# A nanobody against a helical surface of ClpS

A phenylalanine sits among aliphatic and charged side chains on a mostly helical surface of ClpS, the bacterial adaptor of the ATP-dependent Clp protease. The binder facing it is a nanobody. All structures and outcomes here come from a computational model and have not been tested by experiment.

Target sequence: MSSDSPTSTVKPPDIKPEVAPPATNILPPFHVILHNDDVNDFGYVVMSLISVTPVREKHAVQITQVAHARGRSLVMTTHKERAELYRDRLRSRHLTATIEPAL

Starting nanobody: QVQLVETGGGLVQAGGSLRLSCATSGFIDDVFFRGWYRQAPGKERELVASIFSAGILFYADSVKGRFTISRDNAKNTISLEMNSLKPDDTAVYYCNIILRDGPGASNWGQGTQVTVSS

This is the structural model for those sequences.
Amino acid sequence: MSSDSPTSTVKPPDIKPEVAPPATNILPPFHVILHNDDVNDFGYVVMSLISVTPVREKHAVQITQVAHARGRSLVMTTHKERAELYRDRLRSRHLTATIEPAL
Amino acid sequence: QVQLVETGGGLVQAGGSLRLSCATSGFIDDVFFRGWYRQAPGKERELVASIFSAGILFYADSVKGRFTISRDNAKNTISLEMNSLKPDDTAVYYCNIILRDGPGASNWGQGTQVTVSS
Repeated sequence: MSSDSPTSTVKPPDIKPEVAPPATNILPPFHVILHNDDVNDFGYVVMSLISVTPVREKHAVQITQVAHARGRSLVMTTHKERAELYRDRLRSRHLTATIEPAL
Repeated sequence: QVQLVETGGGLVQAGGSLRLSCATSGFIDDVFFRGWYRQAPGKERELVASIFSAGILFYADSVKGRFTISRDNAKNTISLEMNSLKPDDTAVYYCNIILRDGPGASNWGQGTQVTVSS
């Protein structure tokens, strides 16, 4: 019987000891937020967004307009380390930027 | 160094029209942003209209539908056509530009006075 034996090498069990994780087991993305300030010219803010983030010109104008009108604007949502990078790049241009968890 | 000269201001009755012109000279390669600003007495200078390098336009809410910005790259001019003028439009008007990778708007001209009487 059994010329088709299991392999002679012990395969480690690939059993993740998974309980159903809470809905938060995946690390949350972060929002990068641009805040309005009264110091920086509108055109300079738009140029800065395009220069140091992947935001395209049309969207950068919209982001800047919303920040001006509403006090704050969403630049993007990404994972934490990349959000920190873009926040720091925006701050290096003398803009006021923060990150916050999405959800 | 960029130089900017504003012309075309004056006294006009409410409901009237003016066309402002901005001559730009000096080194003006790779312009990212062209804008018209205004400063009313006791207020800070504000952007009223702009053209970005990809042709995207922006207008302040207070002037939408009444003001039109345009450019003529061959003549290095920026224009602001102002229609349906209101007393609240009374200000000194300035143009400026931002070069790609340059500083913000920093080389201000003397401006041109626009006065709108009721």

Residues are numbered sequentially along each chain, not by an antibody scheme. At the start, the nanobody's Leu47 (framework), Phe52 and Phe58 (CDR2) surround the target's phenylalanine, Phe42. Its Phe32 and Phe33 (CDR1) and Ile98 (CDR3) cover the target helix from Gly43 to Ile50, and framework Tyr37 hydrogen-bonds to target Asp41. Each mutant is made from the best design so far, the incumbent, and compared with it.

## CDR2 around target Phe42 and Glu57

F58T scores above the starting design and becomes the incumbent. The CDR2 phenylalanine packs against target Phe42 and Gln65, whereas threonine only grazes them and Val61. Binder Phe52 also loses its contact with target Glu57. These thinner contacts do not explain the gain.

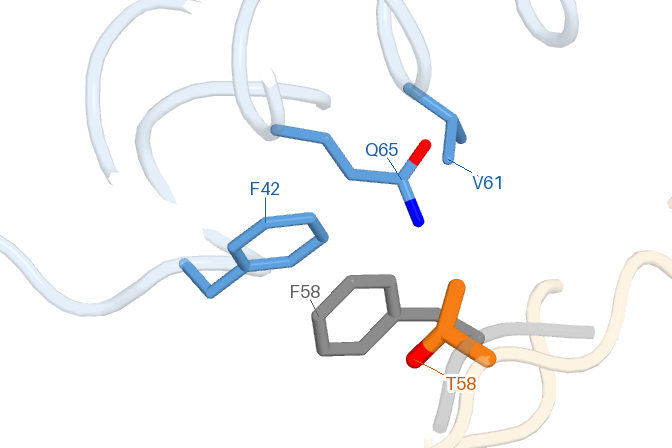
F58T beside target Phe42, Val61 and Gln65, with the old side chain gray, the new one orange and target residues blue. In every panel, a dashed line is a polar contact in that particular model; the text follows the consensus of the predictions, so the two can differ.

With I56T, T58Y and A105K, the modelled interaction gets stronger, and all three are carried forward. Ile56 makes only packing contacts, while Thr56 hydrogen-bonds to target Glu57 through both backbone and side chain. Tyr58 restores ring packing on target Phe42 and Gln65. In CDR3, where alanine has no steady contact, Lys105 forms a salt bridge with target Asp41. Each is a plausible contributor, but none is isolated.

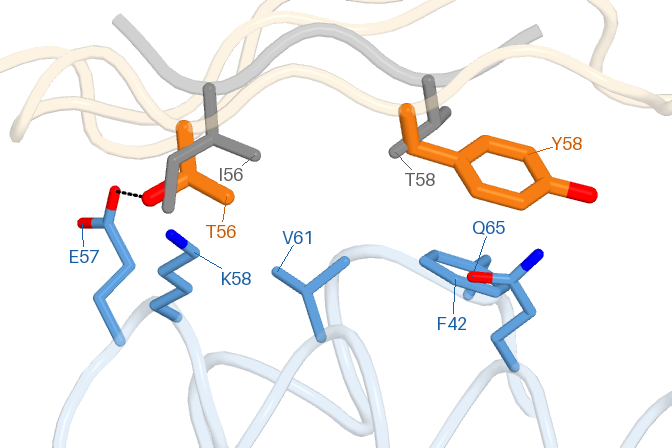
I56T and T58Y with target Phe42, Glu57, Lys58, Val61 and Gln65.

A54M scores level with the incumbent and is not kept. Both residues touch target Glu57 and hydrogen-bond to it through the backbone, so the longer side chain appears to add nothing.

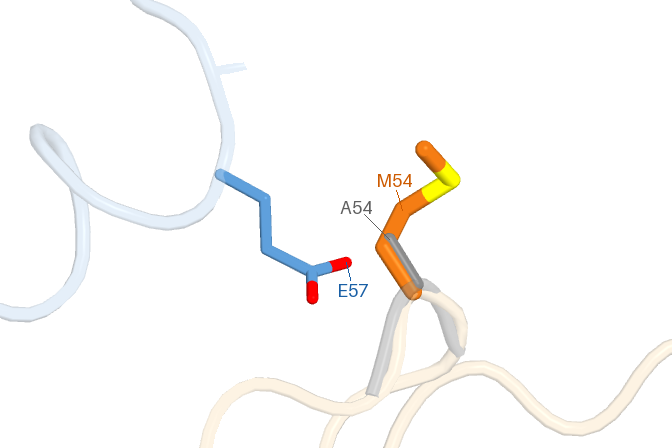
A54M next to target Glu57.

## CDR1 and its neighbours over the target helix

The mutant F33V, Y58Q, R100V is predicted to bind much worse. Val33 scarcely reaches target Gly43, which the phenylalanine covers. Gln58 keeps target Phe42 but trades Gln65 for Val61. Position 100 in CDR3 stays peripheral, and the salt bridge from binder Lys105 disappears. Glycine leaves the helix surface open, and valine may be too short to cover it, though the other mutations could share the blame.

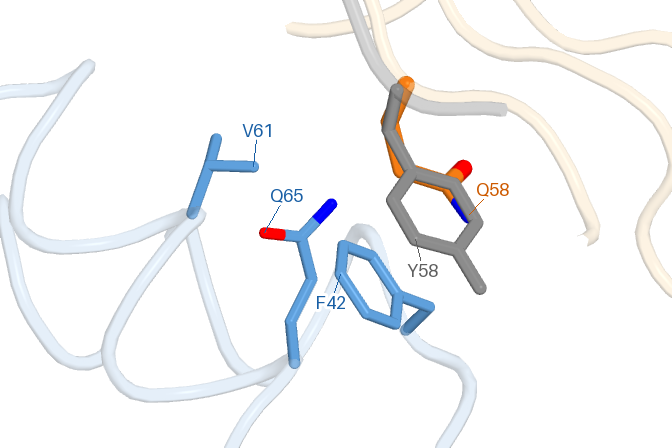
Y58Q with target Phe42, Val61 and Gln65.

F33M with R100K leaves predicted binding about unchanged, and the incumbent stays. Methionine still lies against target Gly43, suggesting that a long nonpolar chain can replace the ring. Lys100, like arginine, merely brushes target Met47. Small contact shifts elsewhere have no evident net effect.

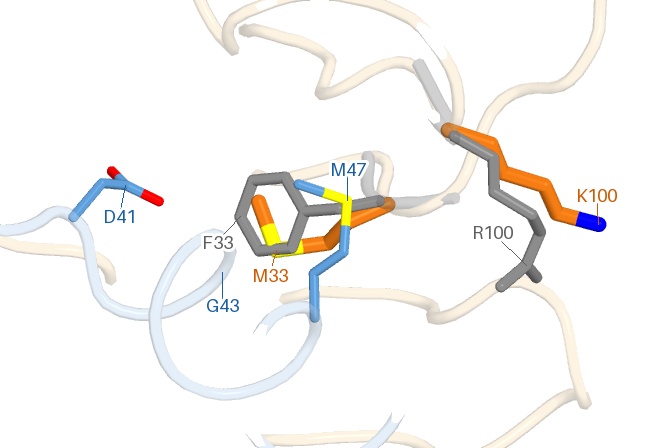
F33M and R100K with target Asp41, Gly43 and Met47.

Combining F33L, F52R and D101V gives a mutant far less likely to bind, by the model, which finds no reliable placement for it. In the incumbent, Phe52 spans target Phe42, Gly43, Val46, Glu57 and Val61, while Phe33 covers Gly43 and Asp101 of CDR3 hardly meets Met47. A charged arginine in that largely nonpolar patch is the likeliest cause, although it is not tested alone.

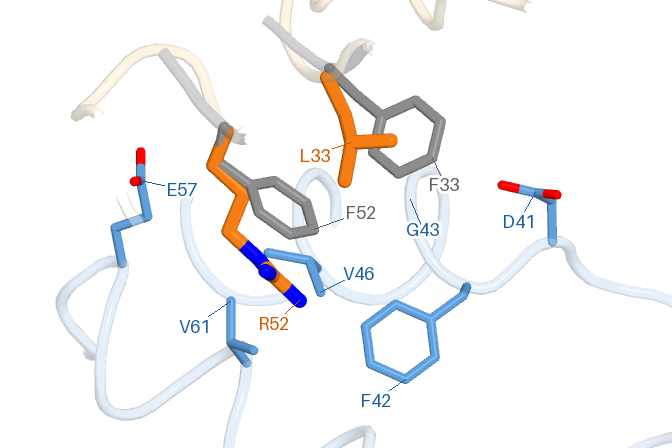
F52R and F33L, laid onto the incumbent's pose, with target Asp41, Phe42, Gly43, Val46, Glu57 and Val61.

F32M with S53R scores far below the incumbent. Phe32 lies across target Val46, Met47 and Ile50, but methionine retains only Met47. In CDR2, Arg53 offers target Glu57 a backbone hydrogen bond in place of serine's side-chain bond and forms no salt bridge. Binder Ile98 also loses target Tyr44. Reduced hydrophobic cover and the altered hydrogen bond may both matter.

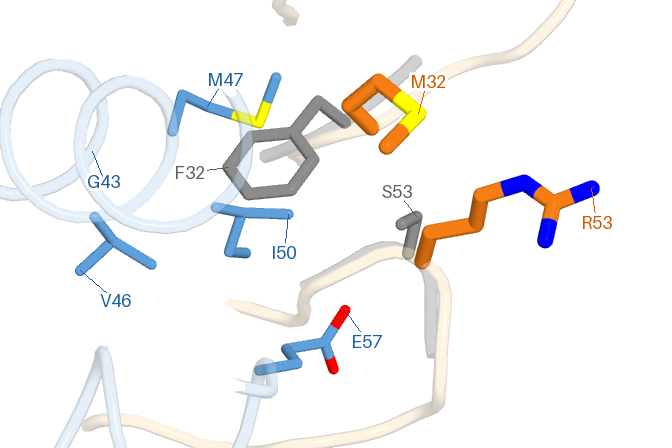
F32M and S53R with target Gly43, Val46, Met47, Ile50 and Glu57.

## The CDR2 turn and the CDR3 loop

The modelled interaction gets much weaker with T56I and R100Y. Isoleucine packs against target Glu57, Lys58 and Val61 but gives up threonine's hydrogen bonds to Glu57. Tyr100 is as marginal as arginine, and binder Lys105 leaves target Asp41. The result fits a preference for a hydroxyl beside the glutamate, without separating the two mutations.

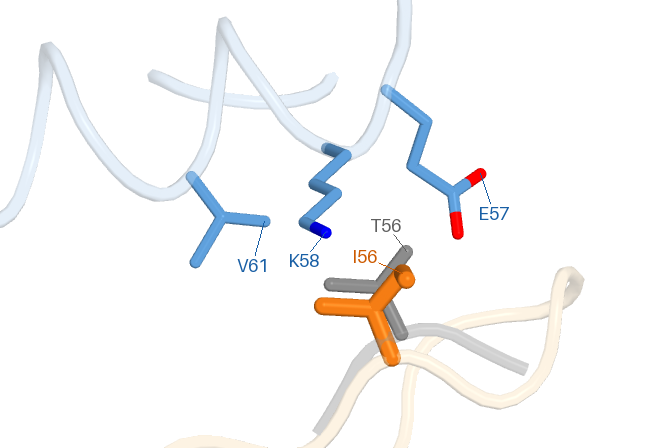
T56I with target Glu57, Lys58 and Val61.

L99T scores about the same as the incumbent and is set aside. Neither CDR3 side chain does more than skim target Met47. Binder Pro103 gains contact with target Tyr44 while Lys105 loses its salt bridge, so either these offset each other or neither counts for much.

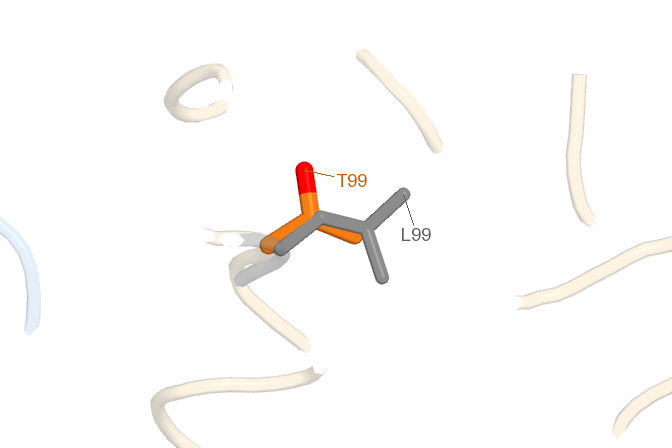
L99T, with no target residue near enough to be drawn.

L57T likewise makes no clear difference to predicted binding and is not kept. Leucine and threonine at this CDR2 position both have minimal contact with target Val61, which probably explains the tolerance.

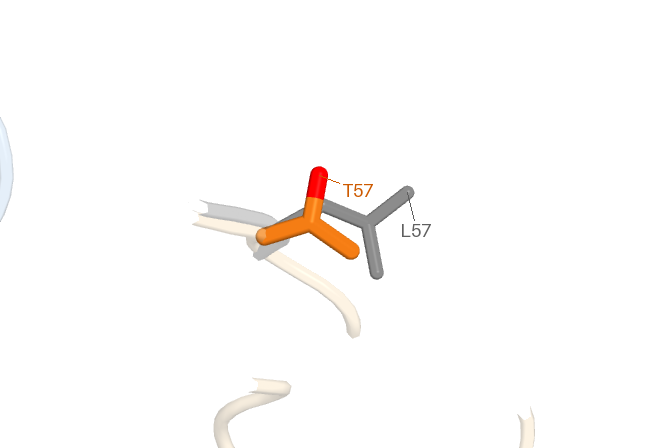
L57T, with no target residue close enough to show.

A54E with R100P is predicted to bind better and becomes the incumbent. Glu54 keeps the backbone hydrogen bond to target Glu57 but brings a like charge close to it, normally a liability. Pro100 remains at the fringe of target Met47, while binder Pro103 gains target Tyr44 and Lys105 loses Asp41. L99T produces the same exchange without benefit, so the contacts leave the gain unexplained. Proline may stiffen CDR3 usefully, but that is conjecture.

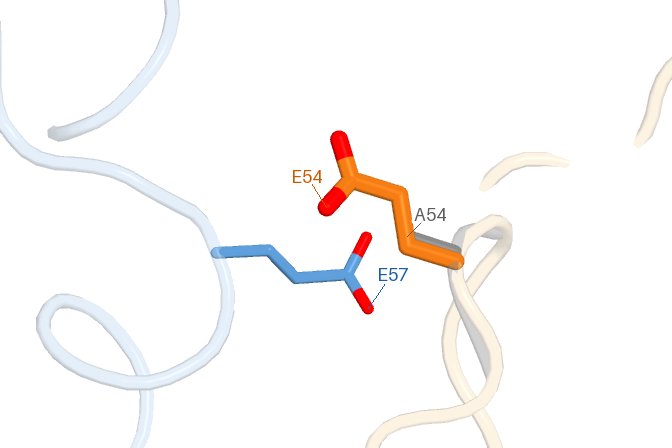
A54E beside target Glu57.

## Ile98 at the base of CDR3

I98L scores below the incumbent. Isoleucine packs against target Gly43, Tyr44 and Met47, whereas leucine keeps only Gly43, and binder Pro103 comes away from Tyr44. The two side chains are isomers, so branching close to the backbone seems to suit this spot.

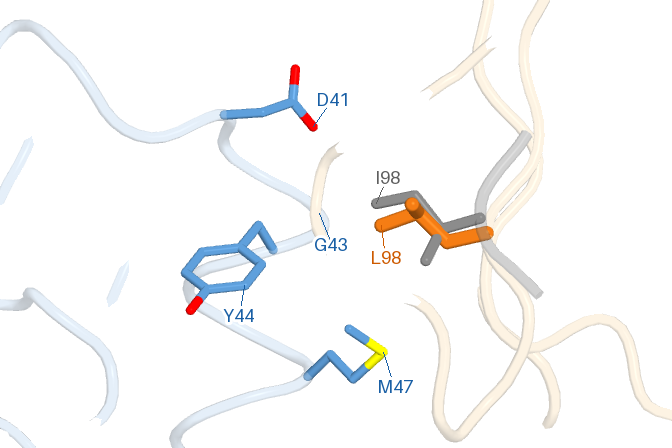
I98L with target Asp41, Gly43, Tyr44 and Met47.

I98N is much less likely to bind, by the model. Asparagine makes only glancing contact with target Asp41 and Gly43, and binder Tyr37 stops packing on Asp41. Taken with leucine, this suggests that the position needs both hydrophobicity and a particular shape.

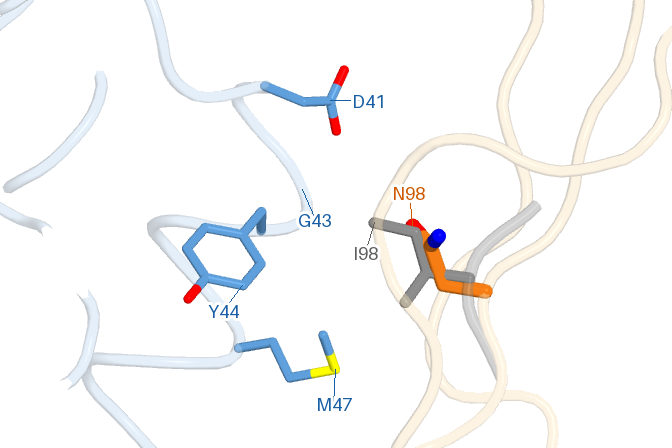
I98N with target Asp41, Gly43, Tyr44 and Met47.

## Gly55 and Phe52 in CDR2

G55L weakens the modelled interaction. Neither residue has much contact with target Glu57, though binder Pro103 again loses target Tyr44. The local contacts offer no explanation, but the turn may need a backbone conformation that glycine adopts more easily.

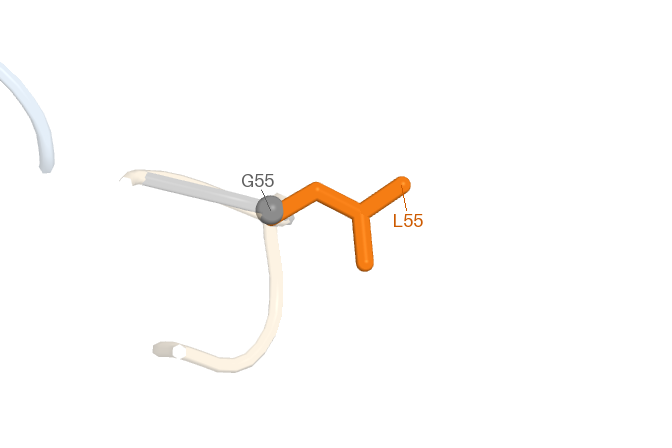
G55L, with no target residue within drawing range.

The mutant F32L, F52Q, L99I scores far below the incumbent, and the model cannot place it with confidence. It removes the two rings that together cover target Phe42, Val46, Met47, Ile50 and Val61. Position 99 is peripheral and has already tolerated threonine, so the ring losses are the more probable cause.

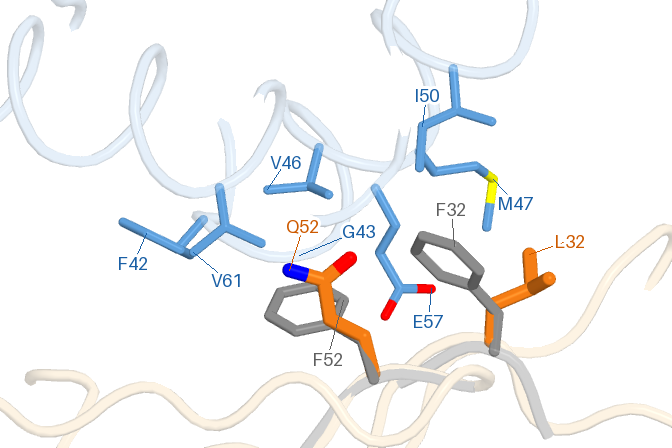
F52Q and F32L, laid onto the incumbent's pose, with target Phe42, Gly43, Val46, Met47, Ile50, Glu57 and Val61.

F52G with P100L is predicted to bind far worse. Glycine gives up the ring's broad packing and keeps only a faint contact with target Glu57. Binder Phe33 now reaches target Phe42, apparently without compensating. Leu100 stays marginal, and binder Pro103 loses target Tyr44. Every mutant lacking Phe52 fares much worse, although each carries other mutations.

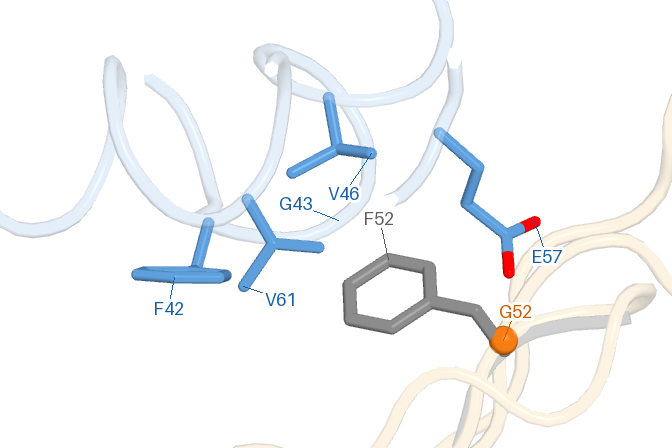
F52G with target Phe42, Gly43, Val46, Glu57 and Val61.

## What the target wants

The best design carries A54E, I56T, F58Y, R100P and A105K. It scores far above the start, and its interface is predicted with confidence.

Final nanobody: QVQLVETGGGLVQAGGSLRLSCATSGFIDDVFFRGWYRQAPGKERELVASIFSEGTLYYADSVKGRFTISRDNAKNTISLEMNSLKPDDTAVYYCNIILPDGPGKSNWGQGTQVTVSS

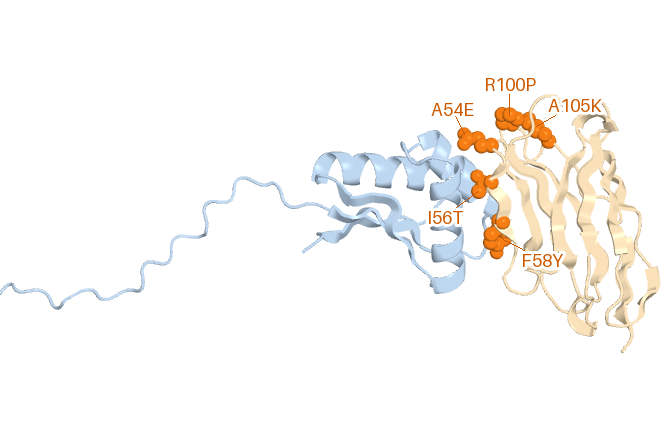
The whole final complex, with the target pale blue, the binder pale orange and side chains that differ from the start as orange spheres.

The predictions favor hydrophobic cover for the target surface around Phe42, supplied by aromatic rings at binder positions 32 and 52 and isoleucine at 98. The evidence is most direct for Ile98, which is mutated alone. Position 33 appears to need a side chain long enough to lie over target Gly43, such as phenylalanine or methionine.

At the polar edge, the predictions favor small hydroxyl residues at binder positions 53 and 56 to hydrogen-bond with target Glu57, with glycine at 55. Tyr37 bonds to target Asp41, and Leu47 and Tyr58 flank target Phe42, although a ring at 58 is not consistently preferred. Binder positions 54, 57 and 99 accept substitutions, and the best design does without the Lys105 salt bridge. The changes to avoid, by the model, are shrinking the central hydrophobic side chains, making them polar, altering the branching at 98 or adding bulk at 55.